A nanobody against a PadR-family transcriptional regulator

The target, a bacterial DNA-binding regulator of the PadR family: MENNDAVQSILSELRRGVIVIAVLSQLKEEQYGYSLLKRLADQGFEMDQGTLYPLLRRLESQGLLQSIWRIEDDAHPRRYYVISSAGTDALVRLMNEWNQIVGTVQKML

The starting binder, a nanobody numbered sequentially along its chain: QVQLQESGGGLVQAGGSLRLSCAASGRTSSIDAFAWFRQTPGKEREFVAAIDIEIGDTLYADSVKGRLTISRGNAKNTVSLQMNVLKPDDTAVYYCAAFRDVGFRSKIYWGQGTQVTVSS

The predicted pose of the binder on its target:
């Protein structure tokens, strides 16, 4: 348990390093926060809304996401996010860097 | 644990104006947005307008565009609804709502409502 906790902490840090890639990759179509959280979890990328919501706001403020208000069937507004053109360009660059990191680390093994 | 208090309702002649206010108290630091809804007897509660208090963008129902305006109030955690060119069809109980985590499954806090009556 204690040894496993230390390894799980290190694994969590690794996942955080790629969280932006995961989030941008899932916003090629509009998603609201809960639907995005579920899509990430279904693919093995679990996080809570306390982590995801500030990230979405930051990515929007940086111009990598856009958002739109909509009225839902249950009559309350929700904010949907989608990747911007700048976000798409950033995702390509992030994936290229990710591939280089993987290759570099594999050579070290 | 957010409490909302509406004010400014009343009786007004058709074509007249009213200004509704809503003040939030309690644990207000995590409120992301405010909205107004209205309800007439025998009908479901209807969306009127919303404002995101961080970004400032607004959203209106088609039935009220150009006549009703939601804005931040002067006091912190206060929002108002300016209602112009009122019609008898605008008669309803108007409810203030506050939202936490608008981008997720929002928690909604409701006020008690304020009656607006527009006479012909």
């Amino acid at each position: 348990m204690e040894n496993n906790d230390a390894v799980q902490s290190i694994l969590s840090e690794l996942r955080r390093g790629v969280i932006v890639i995961a989030v941008l990759s899932q916003l090629k179509e509009e998603q609201y926060g809960y639907s995005l959280l579920k899509r990430l979890a279904d693919q093995g990328f679990e996080m809570d809304q306390g982590t995801l919501y500030p990230l979405l706001r930051r990515l929007e403020s940086q111009g990598l996401l856009q958002s739109i208000w909509r009225i839902e069937d249950d009559a309350h507004p929700r904010r949907y996010y989608v990747i911007s053109s700048a976000g798409t360009d950033a995702l390509v660059r992030l994936m290229n860097e990710w591939n280089q990191i993987v290759g570099t680390v594999q050579k070290m093994l | 644990q957010v409490q909302l208090q509406e004010s400014g309702g009343g009786l007004v002649q058709a074509g007249g104006s009213l200004r509704l206010s809503c003040a939030a108290s309690g644990r207000t630091s995590s409120i992301d947005a405010f909205a107004w809804f209205r309800q007439t007897p025998g009908k479901e509660r209807e969306f009127v307008a919303a404002i995101d208090i961080e970004i400032g963008d607004t959203l209106y129902a088609d039935s009220v565009k150009g006549r009703l305006t939601i804005s931040r109030g002067n006091a912190k955690n206060t929002v108002s609804l300016q209602m112009n060119v009122l019609k008898p069809d605008d008669t309803a109980v108007y409810y203030c709502a506050a939202f936490r985590d608008v981008g997720f499954r929002s928690k909604i806090y409701w006020g008690q409502g304020t009656q607006v009556t527009v006479s012909s």

The site had a helical part, comprising target G33, Y34, L37, Q49, L52, Y53, L56 and R57, and a strand part, comprising W69, I71, A75, H76, P77, R79 and Y81. The nanobody's CDR3 reached both parts, CDR1 lay against Y53 and W69, and CDR2 met W69, I71 and both arginines. All structures and binding effects described here came from computer predictions, not from experiments. Each trial was compared with the parent, the best design up to that point. Swap positions always refer to the binder.

Trial 1. The swaps were D to N at position 32 in CDR1, and D to E at 101 and R to D at 105 in CDR3. D32 had hydrogen-bonded to target Y53, D101 to Q49, and R105 had grazed Y34. The set was predicted to be beneficial and became the parent. N32 kept its bond, E101 rested against target Q49 and Y53, and D105 formed a salt bridge with target R78. Reversing the charge near an arginine may have helped, though no swap was isolated.

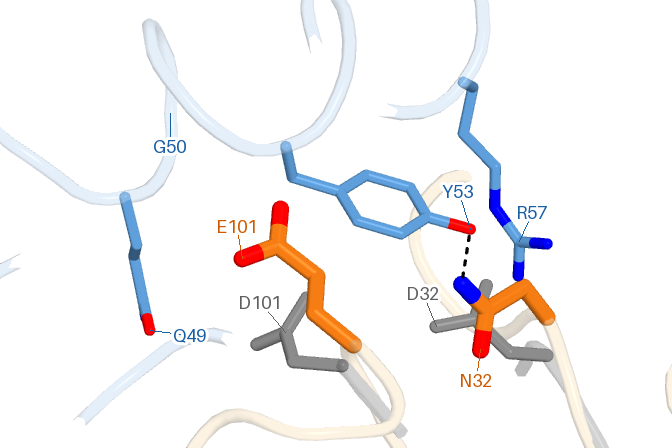
D to N at 32 and D to E at 101 near target Q49, Y53 and R57, with old side chains gray, new ones orange and target residues blue. The close-ups each come from a single predicted structure, whose polar contacts are dashed; the discussion ignores those that don't recur across predictions.

Trial 2. CDR2 received E to N at position 54 and D to V at 57, and CDR3 V to I at 102. E54 and D57 had paired with target R57 and R79 respectively, while D57 and V102 lay against W69. The prediction was strongly deleterious. No reliable binding arrangement emerged, perhaps because both salt bridges were removed together.

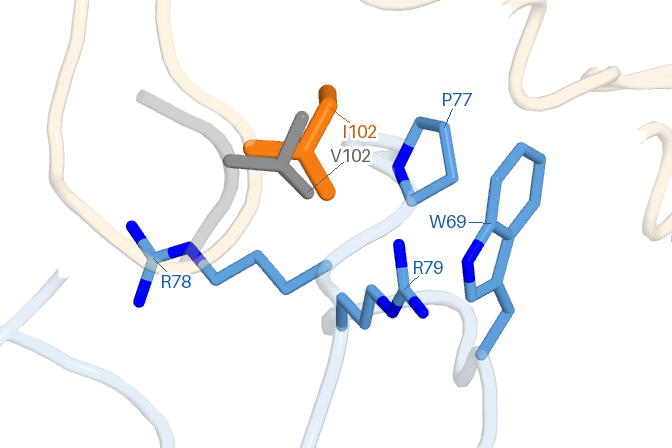
V to I at 102 near target W69, P77, R78 and R79.

Trial 3. The swaps were L to Y at position 59 in CDR2, F to L at 104 and D to M at 105. L59 had touched target W69 and I71, and D105 had paired with R78. F104 had filled a pocket lined by target G33, L37, Q49, L52, Y53 and L56. This combination was predicted to be strongly deleterious. Its placement was uncertain, but leucine may have filled the pocket less well than a flat ring.

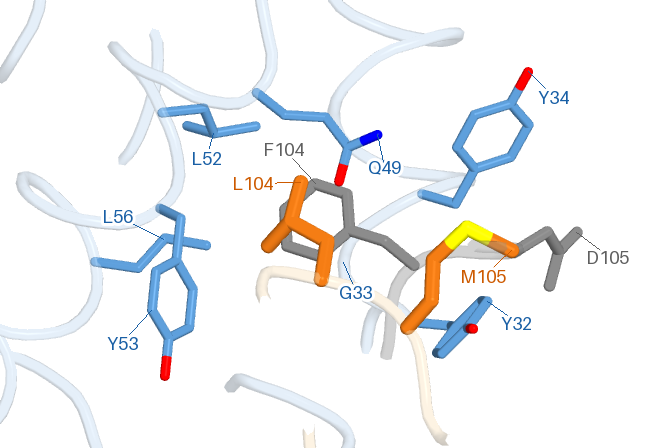
F to L at 104 and D to M at 105 near target G33, Y34, L52 and Y53.

Trial 4. A to L at position 50 and L to M at 59 altered CDR2 residues resting on target W69, while F to Q at 104 altered the pocket residue. A strongly deleterious effect was predicted. The complex could not be modelled with confidence. One plausible cost was burying a polar amide among the target's leucines.

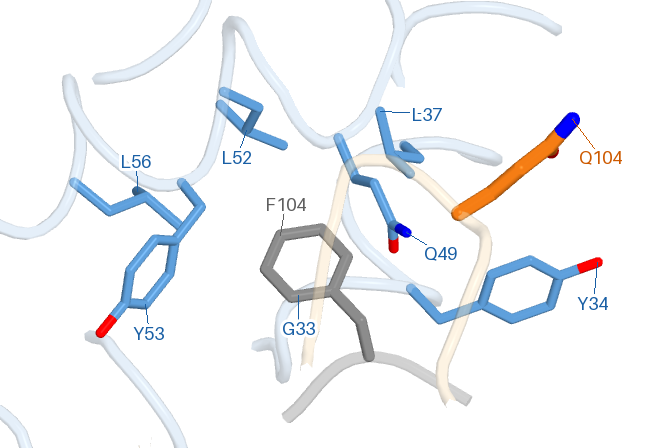
F to Q at 104 near target L37, L52, Y53 and L56.

Trial 5. This trial combined I to E at position 55 in CDR2, L to G at 59 and F to V at 104. The old residues had touched target R57, the W69 and I71 surface, and the pocket, respectively. The variant was predicted to be strongly deleterious. It had no dependable pose, possibly because hydrophobic bulk was withdrawn from both parts of the site.

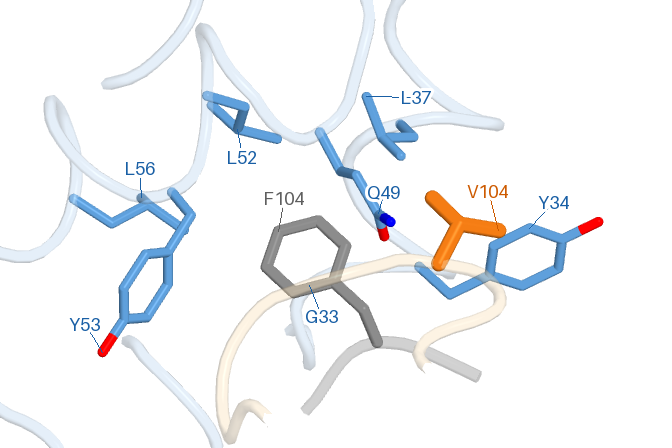
F to V at 104 near target G33, L37, L52 and Y53.

Trial 6. The swaps were F to M at position 34 in CDR1, I to T at 55 and S to L at 106 in CDR3. F34 had made no consistent contact, I55 had leaned on target R57, and S106 had brushed Q49. Predicted to be beneficial, all three were carried forward. The binder shifted, and L106 settled on target W69, while M34 and T55 made no lasting contact. Binder D52 gained a hydrogen bond to W69, and E101 one to Y53, but the salt bridges from D52 to target R57 and from D57 to target R79 disappeared. Better coverage of the tryptophan may have outweighed those losses.

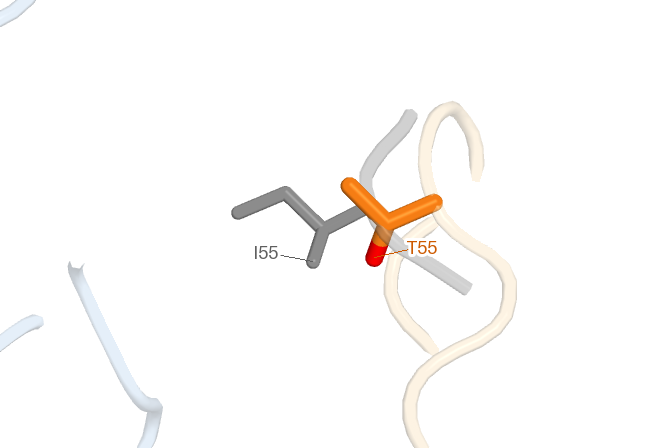
I to T at 55, with no target residue near enough to be drawn.

Trial 7. The only swap was E to W at position 101. The glutamate had hydrogen-bonded to target Y53, lain against W69 and formed a salt bridge with R79. The predicted effect was strongly deleterious. W101 touched only R79, and binder D52 lost its hydrogen bond to W69, while L106 moved from W69 to P77. The bulky, neutral ring apparently could not replace a carboxylate that linked the helix and strands.

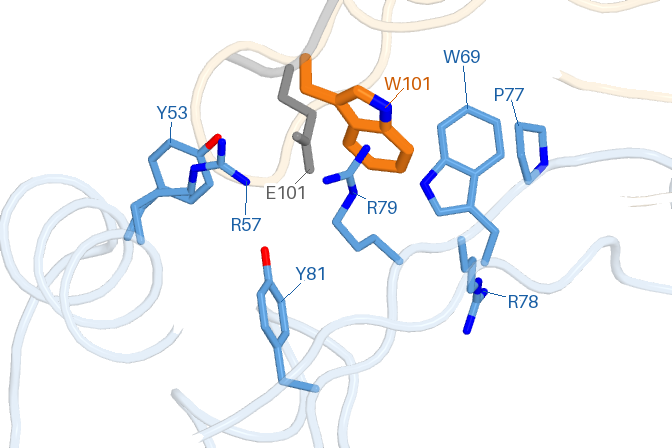
E to W at 101 near target Y53, W69 and R79.

Trial 8. D to S at position 105 changed a residue that, in this parent, both hydrogen-bonded to target Y34 and lay against it. The swap was predicted to be deleterious. Serine kept the bond but lost the close packing, suggesting that aspartate's size or charge also contributed.

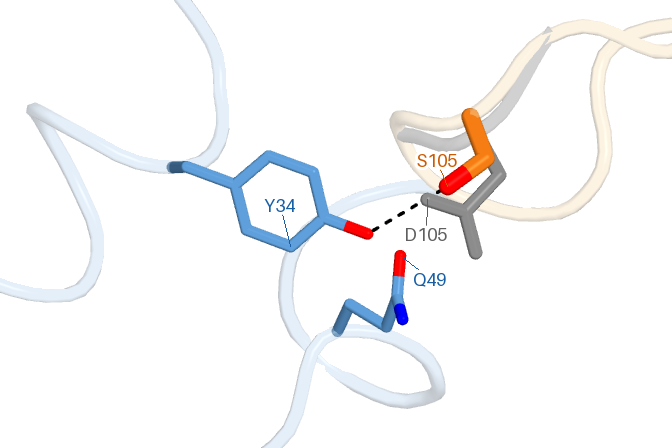
D to S at 105 near target Y34 and Q49.

Trial 9. The swaps were L to I at position 59, G to S at 103 in CDR3 and F to H at 104. L59 had covered target W69, R70 and I71, and G103 had skimmed Q49 and Y53. F104 had occupied the pocket, its backbone bonded to Q49. The prediction was strongly deleterious. In a shifted pose, I59 retained its partners and S103 made only slight contact, while H104 left the pocket and hydrogen-bonded to target Y34. The smaller, more polar ring probably suited the cavity poorly.

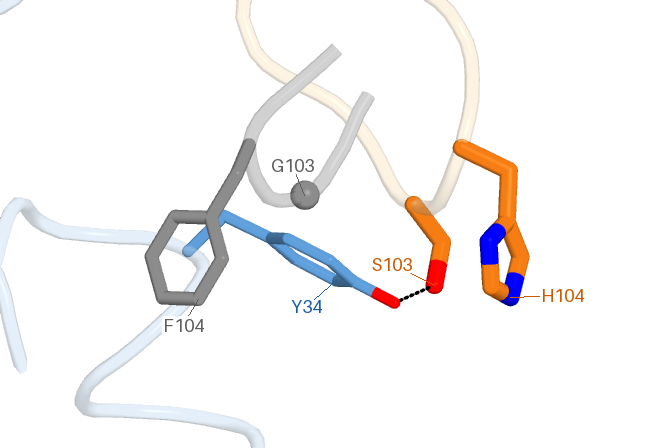
F to H at 104 and G to S at 103 beside target Y34.

Trial 10. A to G at position 33 in CDR1 accompanied L to I at 59 and F to Y at 104. A33 and L59 had rested on target W69, and F104 in the pocket. Together they were predicted to be strongly deleterious. No trustworthy pose resulted. The pocket may have lacked room for tyrosine's hydroxyl, although the other swaps could also have been responsible.

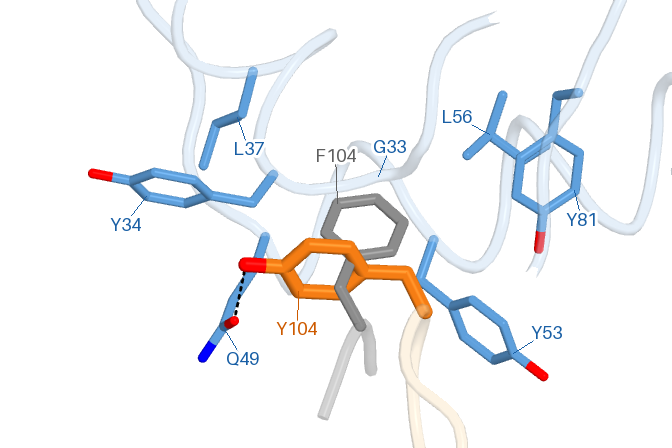
F to Y at 104 near target L37, Y53, L56 and Y81.

Trial 11. The swaps were D to N at position 52 in CDR2, V to L at 102 and D to T at 105. D52 had bonded to target W69 and paired with R79, V102 had grazed Q49, and D105 had engaged Y34. A strongly deleterious outcome was predicted. N52 scarcely reached W69, L102 found no regular partner, and T105 kept only the hydrogen bond. Removing two negative charges from an arginine-rich site was a possible cause.

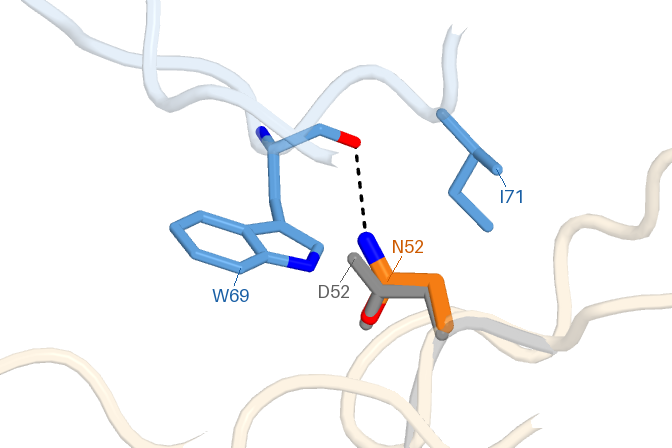
D to N at 52 near target W69 and I71.

Trial 12. A to L at position 33 enlarged a small side chain lying against target W69. This swap was predicted to be strongly beneficial, and the variant became the parent. L33 reached both W69 and P77. Binder L106 also gained contact with P77, although binder I108 left target H76. Leucine probably filled space between the two nonpolar rings that alanine had left empty.

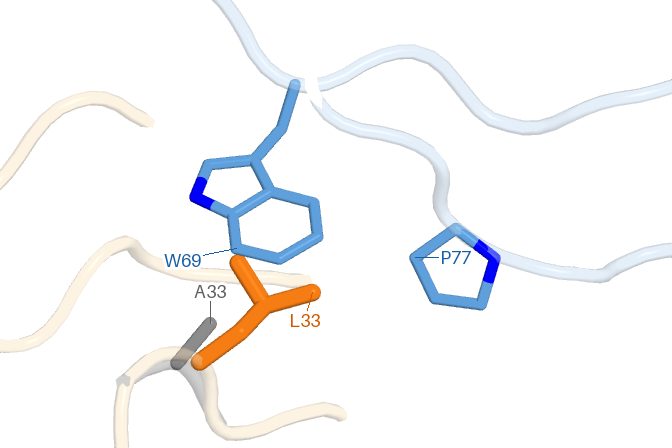
A to L at 33 beside target W69 and P77.

Trial 13. This trial made D to Y at position 57, D to T at 105 and L to T at 106. Binder D57 had no persistent partner by then, D105 had bonded to target Y34, and L106 had covered W69 and P77. The set was predicted to be strongly deleterious. Y57 added no contact, T105 lost the hydrogen bond, and binder L59 left target I71. T106 touched the same rings as before, but presumably offered them less nonpolar surface.

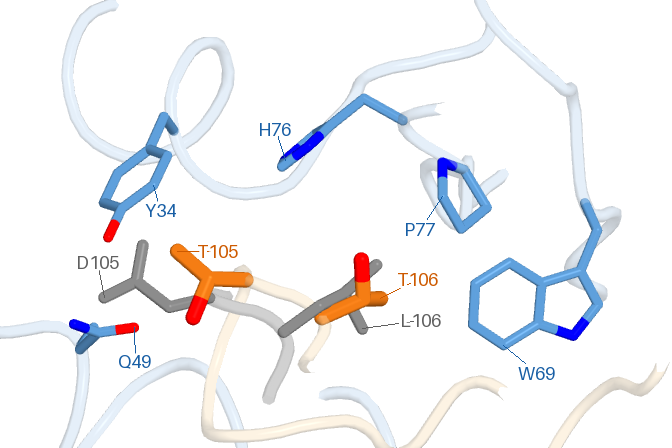
L to T at 106 and D to T at 105 near target Y34, W69 and P77.

Trial 14. The swaps were D to G at position 52, E to K at 101 and D to N at 105. These acids had hydrogen-bonded to target W69, Y53 and Y34 respectively, and E101 had paired with R79. Their replacement was predicted to be strongly deleterious. The binder could not be placed reliably, and repulsion between the lysine and R79 was one likely factor.

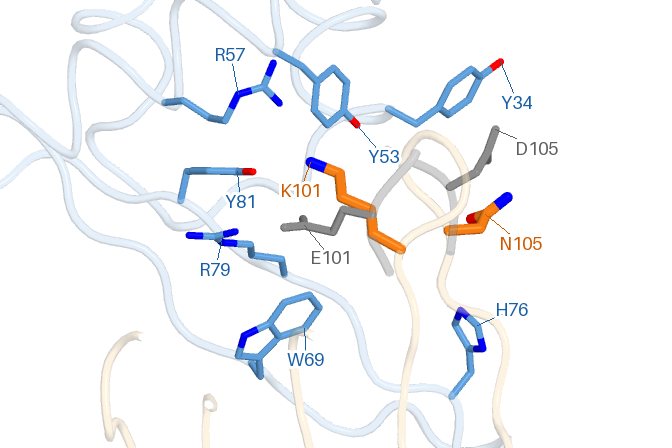
E to K at 101 and D to N at 105 near target Y34, Y53 and R79.

Trial 15. N to S at position 32 and L to I at 33 were joined by E to G at 54. N32 had brushed target W69 and R79, L33 had spanned W69 and P77, and E54 had grazed R57. The predicted result was strongly deleterious. S32 rested on W69, G54 had no steady partner, and I33 no longer reached P77. Isoleucine branches nearer the backbone than leucine, which may have spoiled the fit.

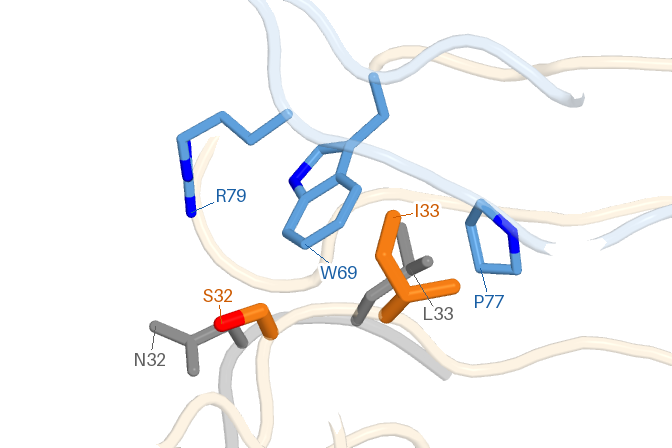
L to I at 33 and N to S at 32 near target W69, P77 and R79.

Trial 16. CDR3 received G to L at position 103, D to P at 105 and L to I at 106. G103 had skimmed target Q49 and Y53, D105 had bonded to Y34, and L106 had lain on W69 and P77. The prediction was strongly deleterious. No convincing complex formed. Losing glycine and adding proline on either side of binder F104 may have distorted the loop.

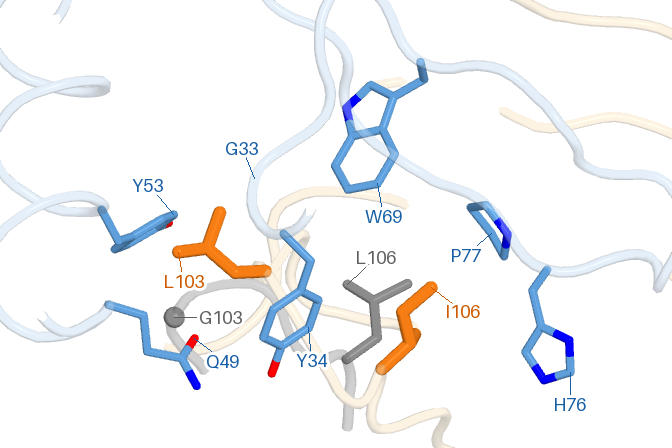
G to L at 103 and L to I at 106 near target Q49, Y53, W69 and P77.

Trial 17. F to Q at position 104 was made alone, replacing the ring in the helical pocket. It was predicted to be strongly deleterious. Q104 touched only target Q49 and Y53, and the hydrogen bonds from binder E101 to Y53 and D105 to Y34 vanished. The ring therefore seemed both to fill the pocket and to position its neighbours.

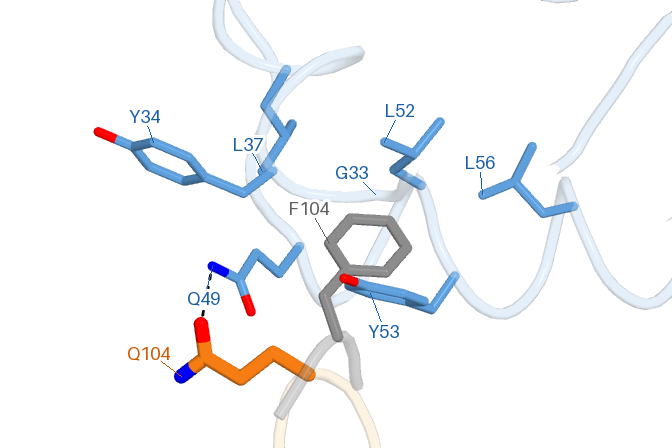
F to Q at 104 near target L37, Q49, L52, Y53 and L56.

The best design came from trial 12 and carried the swaps of trials 1, 6 and 12. It had a confidently modelled interface and was predicted to bind far better than the starting nanobody.

Its sequence: QVQLQESGGGLVQAGGSLRLSCAASGRTSSINLMAWFRQTPGKEREFVAAIDIETGDTLYADSVKGRLTISRGNAKNTVSLQMNVLKPDDTAVYYCAAFREVGFDLKIYWGQGTQVTVSS

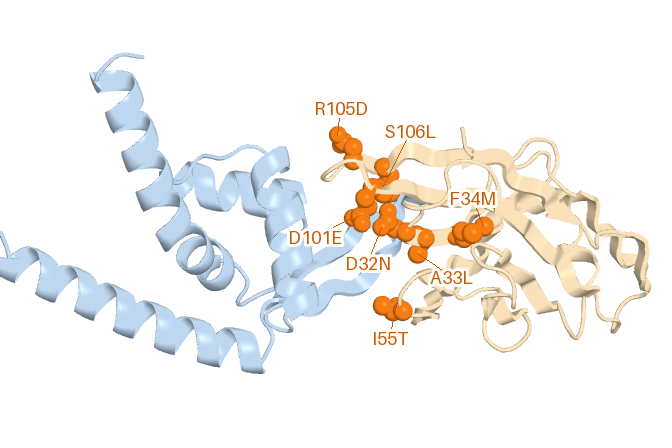
The final complex, with the target pale blue, the binder pale orange and side chains differing from the start as orange spheres.

The predictions favored phenylalanine at binder position 104 for the helical pocket, and leucine at 33 to span target W69 and P77. They also favored glutamate at 101, linking target Y53 and R79, and aspartate at 105 against target Y34. Single swaps supported each of these choices. Binder D52, L59 and L106 on target W69, F47 on I71 and F99 on P77 completed the interface, though none was tested alone.

The choices to avoid, according to the predictions, were glutamine at 104, tryptophan at 101 and serine at 105. Every other replacement of F104 also fared badly, as did variants that stripped several acids from the binder, although those results came from combined swaps.